Fitting a minibinder to an actinomycete heme-binding protein

How does a small helical protein hold on to a surface where oily side chains, charged groups and exposed backbone lie side by side? Covering the oily parts can pay, but every polar group covered gives up its water and needs something in return. That is the problem at this site on a heme-binding protein from Actinomycetes.

Here is the target: MLTMAGLKRPDYLWISILIDVAKAEARDLGVALSFAVVDADAHLLYFERQPEAPLFSCALSQDKAFTAARTGRSTADWSDLLEDCLVLPGDATTVERFLPLPGGEPIALSGRTMGALGVAGGTSRQDAAVALSAVSSLKVLDDGA

And here is our starting binder, 72 residues long: MKKKDKKEVKKLYKKAKKKIKKLVKKYKDPKTPKYIKLKILKEIDDIVDEVFDVDKEKSILLQKFLDKLLNQ

Folding the sequences together gives this model.
């Protein structure tokens, strides 16, 4: 995490690490993506659309992050539940921006809820892999500290 | 890639575009319930994944086509 010299800003090192890993994974997959990070209350902390990422990925990445933060559950898990269920779960009806598509991952470090990452713009498997890799890498670094 | 395989990929891609066009039309219909719209998005994801498994470049083109439809 880098800060501007002479500027007093909150330290968002965990966001910088998260996004660096996500971008490295997107680069390895050869795909352009949008990334959204929200805090534990689902307020937006970071958003980036990479060049060439589809325009629809802007809203989807944010909705995935919001859904993961508000439900505490990976949106890949929600996607599996939606496929298996005939009726939308009650939790889903209380989440206004509910989006059960893979690519949203909640973030908890040392038992503390930090927020969530949302990734959109690739295939559903690419979105999920990038989000999971980034959150998992952050957890590994936190555990080794 | 053999000419036969290339022809089959083109056929799959054309079929995928047709399916996505129908799904987006239903997705945009104001009478479509929210839970059906979510299932439509999931089905579109599955179609994109299926095309990707056969031809990565066609999957990218399909996503651009989807983007165009959603922004009309």

All the structures and binding effects we discuss come from computation, not experiment. The binder meets the target with its second and third helices. Each mutant is made from the best design so far, the baseline, and compared with it. Mutated positions always belong to the binder.

We begin with D to S at position 45, in the second helix, where the aspartate rests against the target's S124. Predicted binding is improved, and this becomes the baseline. The serine only grazes S124, while the binder's D49 gains the target's T123 and its L41 loses its packing against the target's L101. Perhaps it helps to remove a charge that had no opposite charge to meet there.

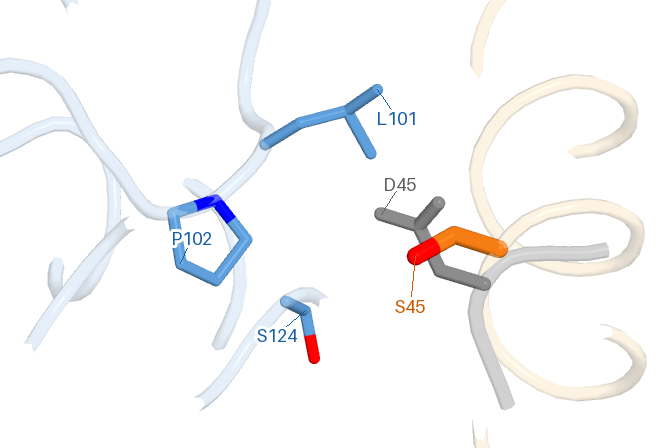
D to S at position 45 near the target's L101, P102 and S124, with the old side chain gray, the new one orange and target residues blue. Only one of the repeated predictions is pictured each time, with dashes for its possible hydrogen bonds; some don't hold up in repeat predictions, and the text doesn't count them.

Now try L to F at position 38, where leucine lies against the target's F98 and P100. Predicted binding is greatly reduced. The ring keeps both partners and adds L88, so the contacts alone don't explain the loss. Its shape may suit this hydrophobic patch poorly.

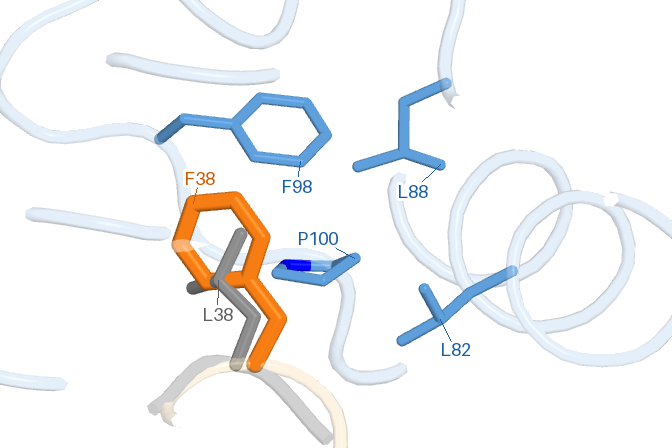
L to F at position 38, with the target's L82, L88, F98 and P100.

In the third helix, we take D to S at position 67. The aspartate sits against the target's P54, L55 and F56, hydrogen bonding to the backbone of the latter two. The result is a large reduction in predicted binding. The binder shifts, and serine bonds to the target's D63 instead. It probably cannot replace a carboxylate's hold on that backbone.

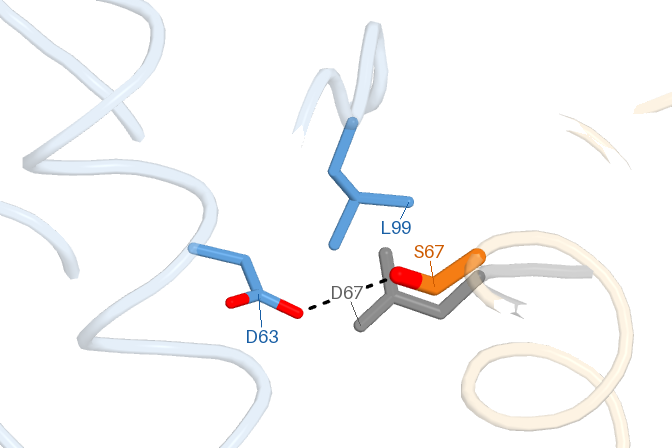
D to S at position 67, the old binder laid onto the new pose, with the target's D63 and L99.

What about K to L at position 34? This second-helix lysine hydrogen bonds to the backbone of the target's V95. Predicted binding is reduced. Leucine merely brushes the target's T93, and its side chain has no donor to replace the bond.

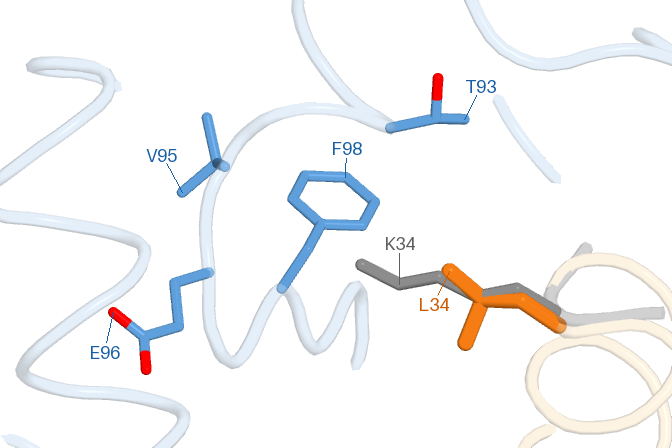
K to L at position 34, with the target's T93, V95, E96 and F98.

Next is D to W at position 49. This second-helix aspartate touches the target's T123 and hydrogen bonds to both backbone and side chain of S124. Predicted binding is sharply reduced, and no reliable bound arrangement emerges. A bulky indole presumably cannot fill a small carboxylate's role.

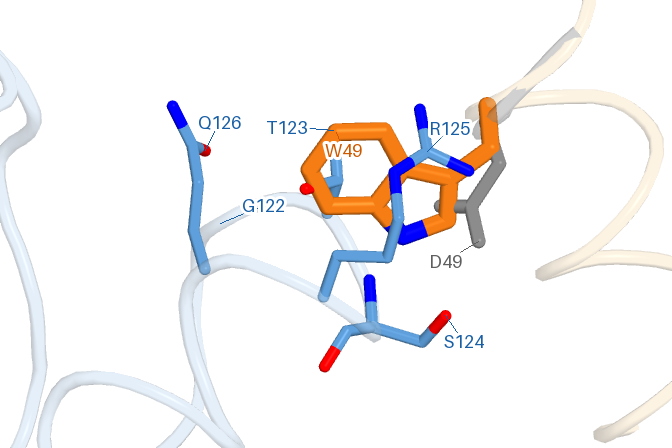
D to W at position 49, laid onto the earlier pose, with the target's G122 through Q126.

Consider a pair: D to K at position 53 and Q to N at position 63. The aspartate forms a salt bridge with the target's R125, and the glutamine leans on its F56. Together they reduce predicted binding. Asparagine keeps F56 and bonds to the backbone of G121, while lysine finds no lasting partner. The lost salt bridge is a plausible cause, though we cannot separate the mutations.

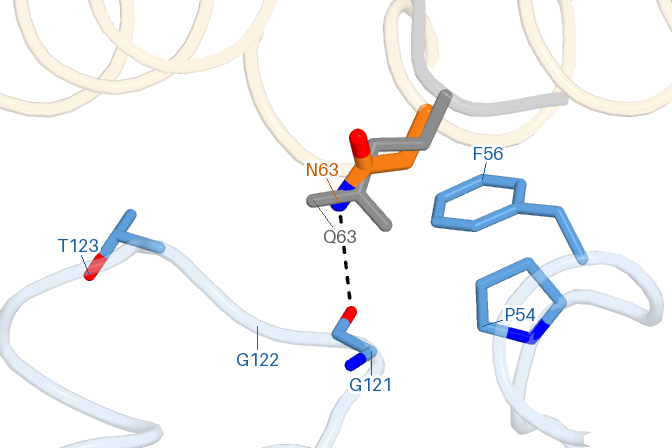
Q to N at position 63, with the target's P54, F56 and G121 through T123.

Another mutant combines L to F at position 41 with D to N at position 49. The leucine skims the target's L99 and L101, and the aspartate holds T123 and S124. Predicted binding is much reduced. Phenylalanine reaches the target's L60 and L101; asparagine touches R125 and still bonds to S124, but no longer to its backbone. Losing that bond and the charge may be costly, but the ring could contribute too.

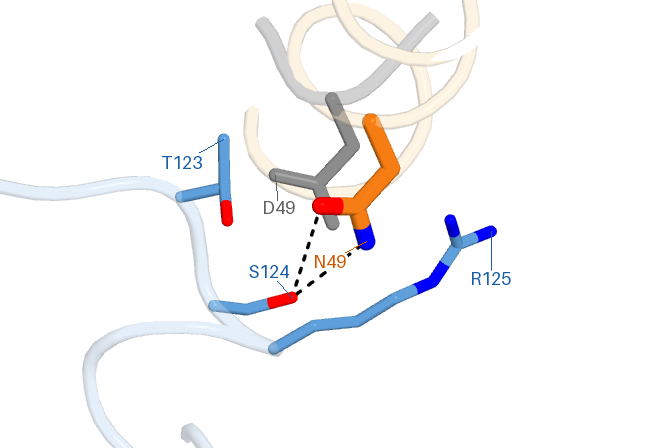
D to N at position 49, with the target's T123, S124 and R125.

We return to the aspartate on the target's P54, L55 and F56, with D to Y at position 67. Here predicted binding is greatly reduced. The binder moves, and tyrosine hardly reaches F56. Hydrophobic neighbours evidently need not mean that a ring can replace backbone hydrogen bonds.

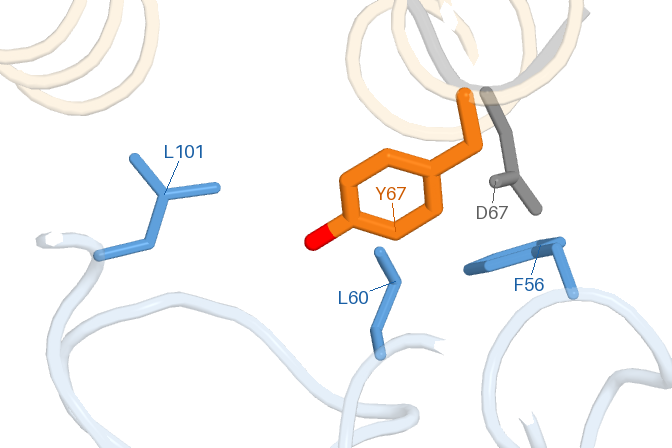
D to Y at position 67, the old binder laid onto the new pose, with the target's F56, L60 and L101.

Now pair D to N at position 49 with Q to L at position 63, whose original residues contact the target's T123 and S124, and F56, respectively. Predicted binding is heavily reduced, with no dependable placement of the binder. Both mutants carrying N49 fare poorly, which casts suspicion on it without isolating it.

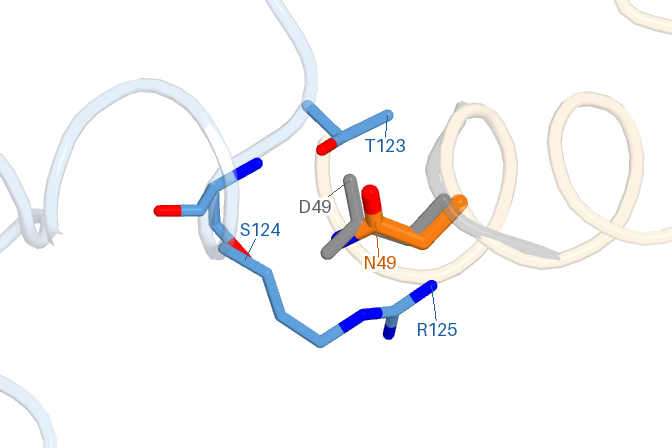
D to N at position 49, laid onto the earlier pose, with the target's T123, S124 and R125.

Take Y to L at position 35 together with Q to L at position 63. The tyrosine has no persistent target contact, and the glutamine lies against the target's F56. Predicted binding is improved, and both mutations join S45 in the baseline. L35 lightly touches the target's L82 and L88, and L63 settles against G122. The binder's S45 now bonds to the target's S124, as D49 keeps only its backbone bond there, and K34 switches to the backbone of the target's E96. Better hydrophobic fit may be responsible, but neither leucine can claim the credit alone.

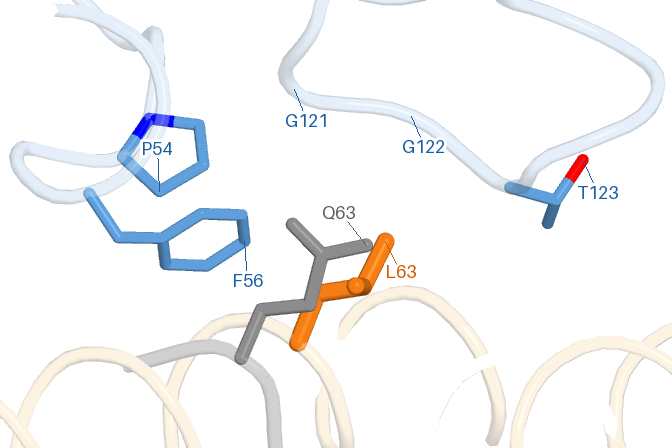
Q to L at position 63, with the target's P54, F56 and G121 through T123.

From here we try K to R at position 56 and D to F at position 67. Both original residues bond to target backbone, the lysine at L29 and the aspartate at L55 and F56. We see a large reduction in predicted binding and no trustworthy complex. Losing D67 could suffice, judging by the single mutants, so we learn little about arginine.

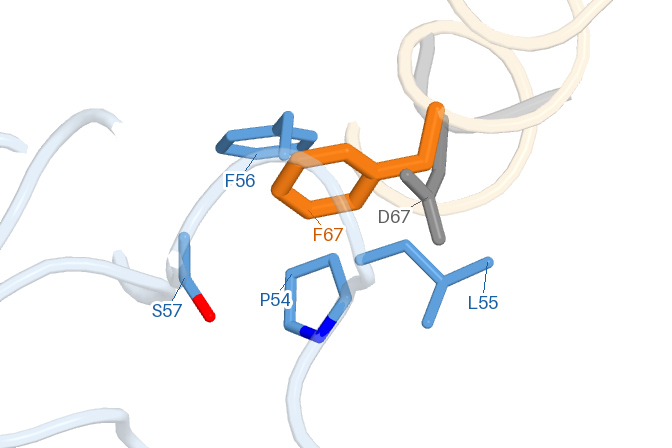
D to F at position 67, laid onto the earlier pose, with the target's P54 through S57.

Suppose we combine K to P at position 34 with D to E at position 67. The lysine bonds to the target's backbone at E96, the aspartate at L55 and F56. Predicted binding is strongly reduced. Proline makes no stable contact, glutamate keeps the L55 bond but loses the F56 bond, and the binder's N71 leaves L55. The longer carboxylate may be misaligned, though proline also removes a bond and may disturb its helix.

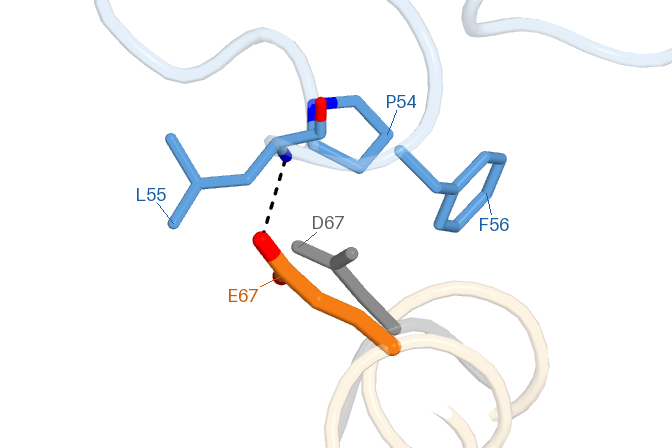
D to E at position 67, with the target's P54, L55 and F56.

Then comes L to I at position 66, a third-helix leucine against the target's F56. Predicted binding is essentially unchanged, so the baseline stays. Isoleucine covers the same ring, suggesting that either branching pattern serves.

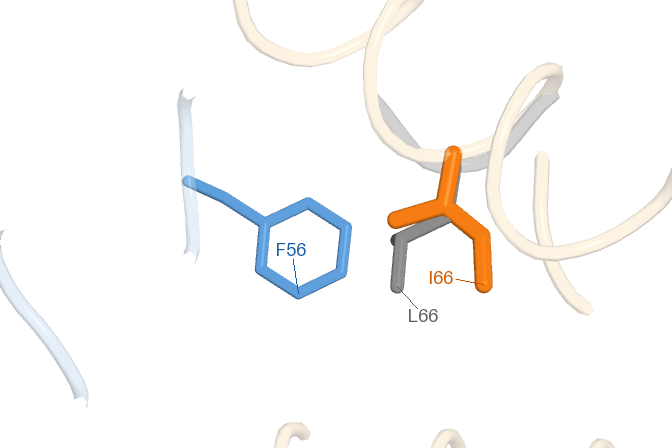
L to I at position 66, with the target's F56.

Next door is F to Y at position 65, where phenylalanine has no regular contact with the target. Predicted binding is about the same, and we keep phenylalanine. Tyrosine makes no steady contact either, so its hydroxyl probably has nothing to act on.

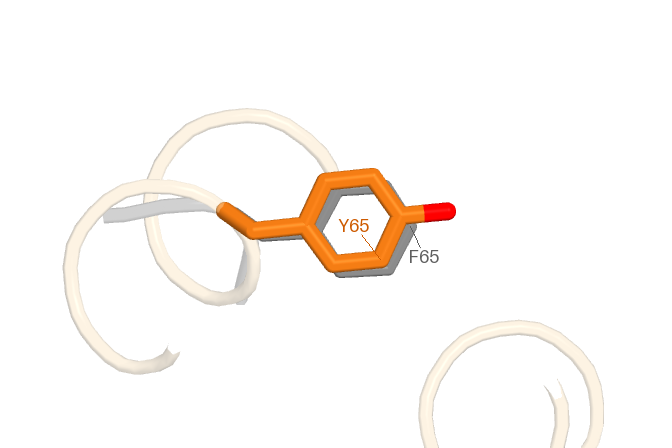
F to Y at position 65, with no target residue close enough to be drawn.

How about L to E at position 38? The leucine now nestles against the target's F98, L99 and P100. This mutation reduces predicted binding. Glutamate keeps F98 and P100 but loses L99, and the binder's K34 gains a bond to the F98 backbone. A charge is probably costly here; with the phenylalanine result, this suggests a preference for a moderate-sized aliphatic side chain.

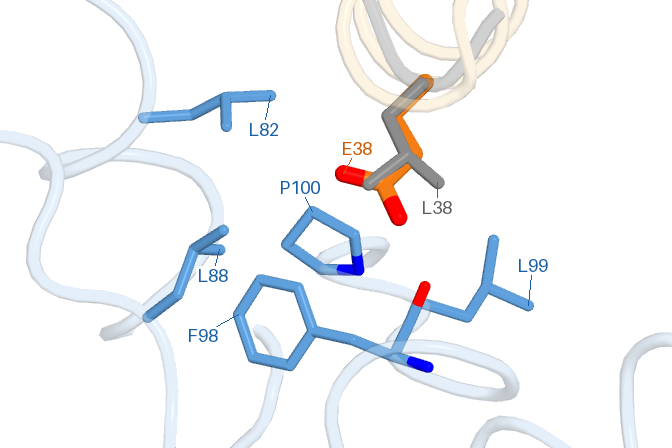
L to E at position 38, with the target's L82, L88 and F98 through P100.

We revisit D to Y at position 67 on the current baseline, where aspartate still grips the target's L55 and F56 backbone. Predicted binding is greatly reduced, this time without a credible bound pose. The added leucines apparently cannot make up for those hydrogen bonds.

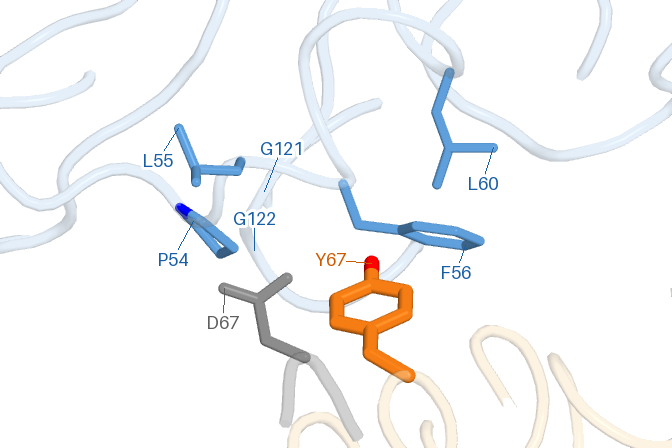
D to Y at position 67, with the target's P54 through F56, L60, G121 and G122.

Now for L to T at position 63, where leucine rests on the target's G122. This leaves predicted binding effectively unchanged, and leucine stays. Threonine contacts the target's P54 and F56 instead, and the binder's L38 picks up the target's W78. Position 63 seems to have more than one way to fit.

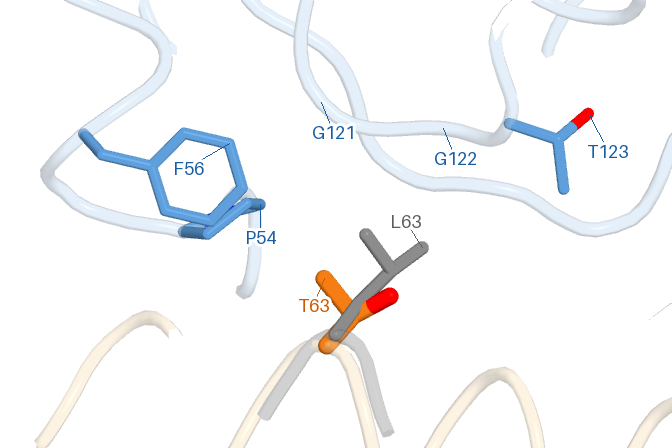
L to T at position 63, with the target's P54, F56 and G121 through T123.

Consider D to K at position 49. In this baseline, aspartate bonds to the target's S124 backbone and forms a salt bridge with R125. Predicted binding is drastically reduced, and the binder finds no convincing position. Lysine would face a like charge and, as with tryptophan and asparagine, the carboxylate is gone.

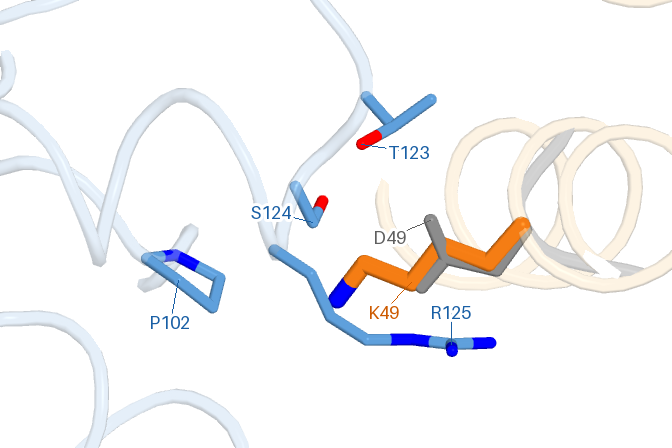
D to K at position 49, laid onto the earlier pose, with the target's P102 and T123 through R125.

We turn to K to M at position 42. This second-helix lysine lies along the target's S79 and L101 and forms a salt bridge with E83. Predicted binding is practically unchanged, so lysine remains. Methionine keeps S79 and L101 and adds L82, which may offset the lost salt bridge.

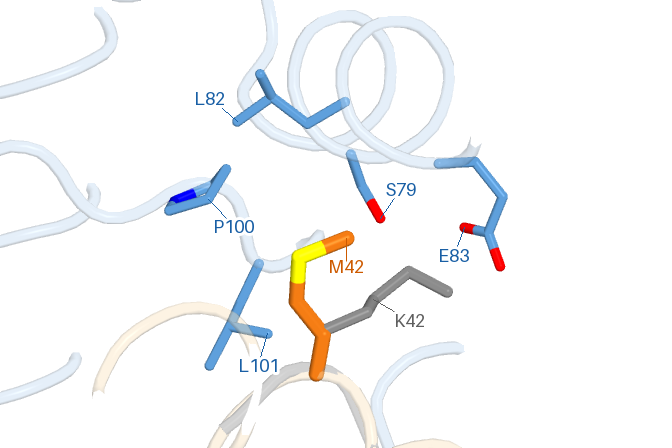
K to M at position 42, with the target's S79, L82, E83, P100 and L101.

The best design overall carries Y to L at position 35, D to S at position 45 and Q to L at position 63. Its modelled interface is confident, and its predicted binding is greatly improved over the start.

Here is its sequence: MKKKDKKEVKKLYKKAKKKIKKLVKKYKDPKTPKLIKLKILKEISDIVDEVFDVDKEKSILLLKFLDKLLNQ

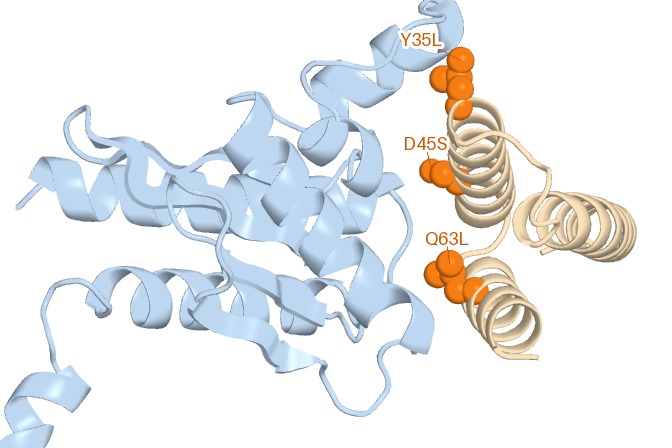
The final complex, target pale blue and binder pale orange, with side chains that differ from the start as orange spheres.

So what does this target want? The predictions favor two precisely placed binder aspartates: D49 at the target's S124 backbone and R125, and D67 at its L55 and F56 backbone. Every mutant replacing either suffers a large predicted loss, although the conservative replacements are tried only alongside other mutations. The predictions also favor leucine at 38 against the target's F98 to P100, a hydrogen-bond donor such as lysine at 34, serine over aspartate at 45, and leucines at 35 and 63 as a pair. Less certainly, they favor keeping D53 opposite the target's R125.

There is latitude elsewhere: leucine or threonine at 63, leucine or isoleucine at 66, lysine or methionine at 42, and phenylalanine or tyrosine at 65. What the predictions discourage is an aromatic ring at 38, 49 or 67, a negative charge at 38, and a positive charge facing the target's R125.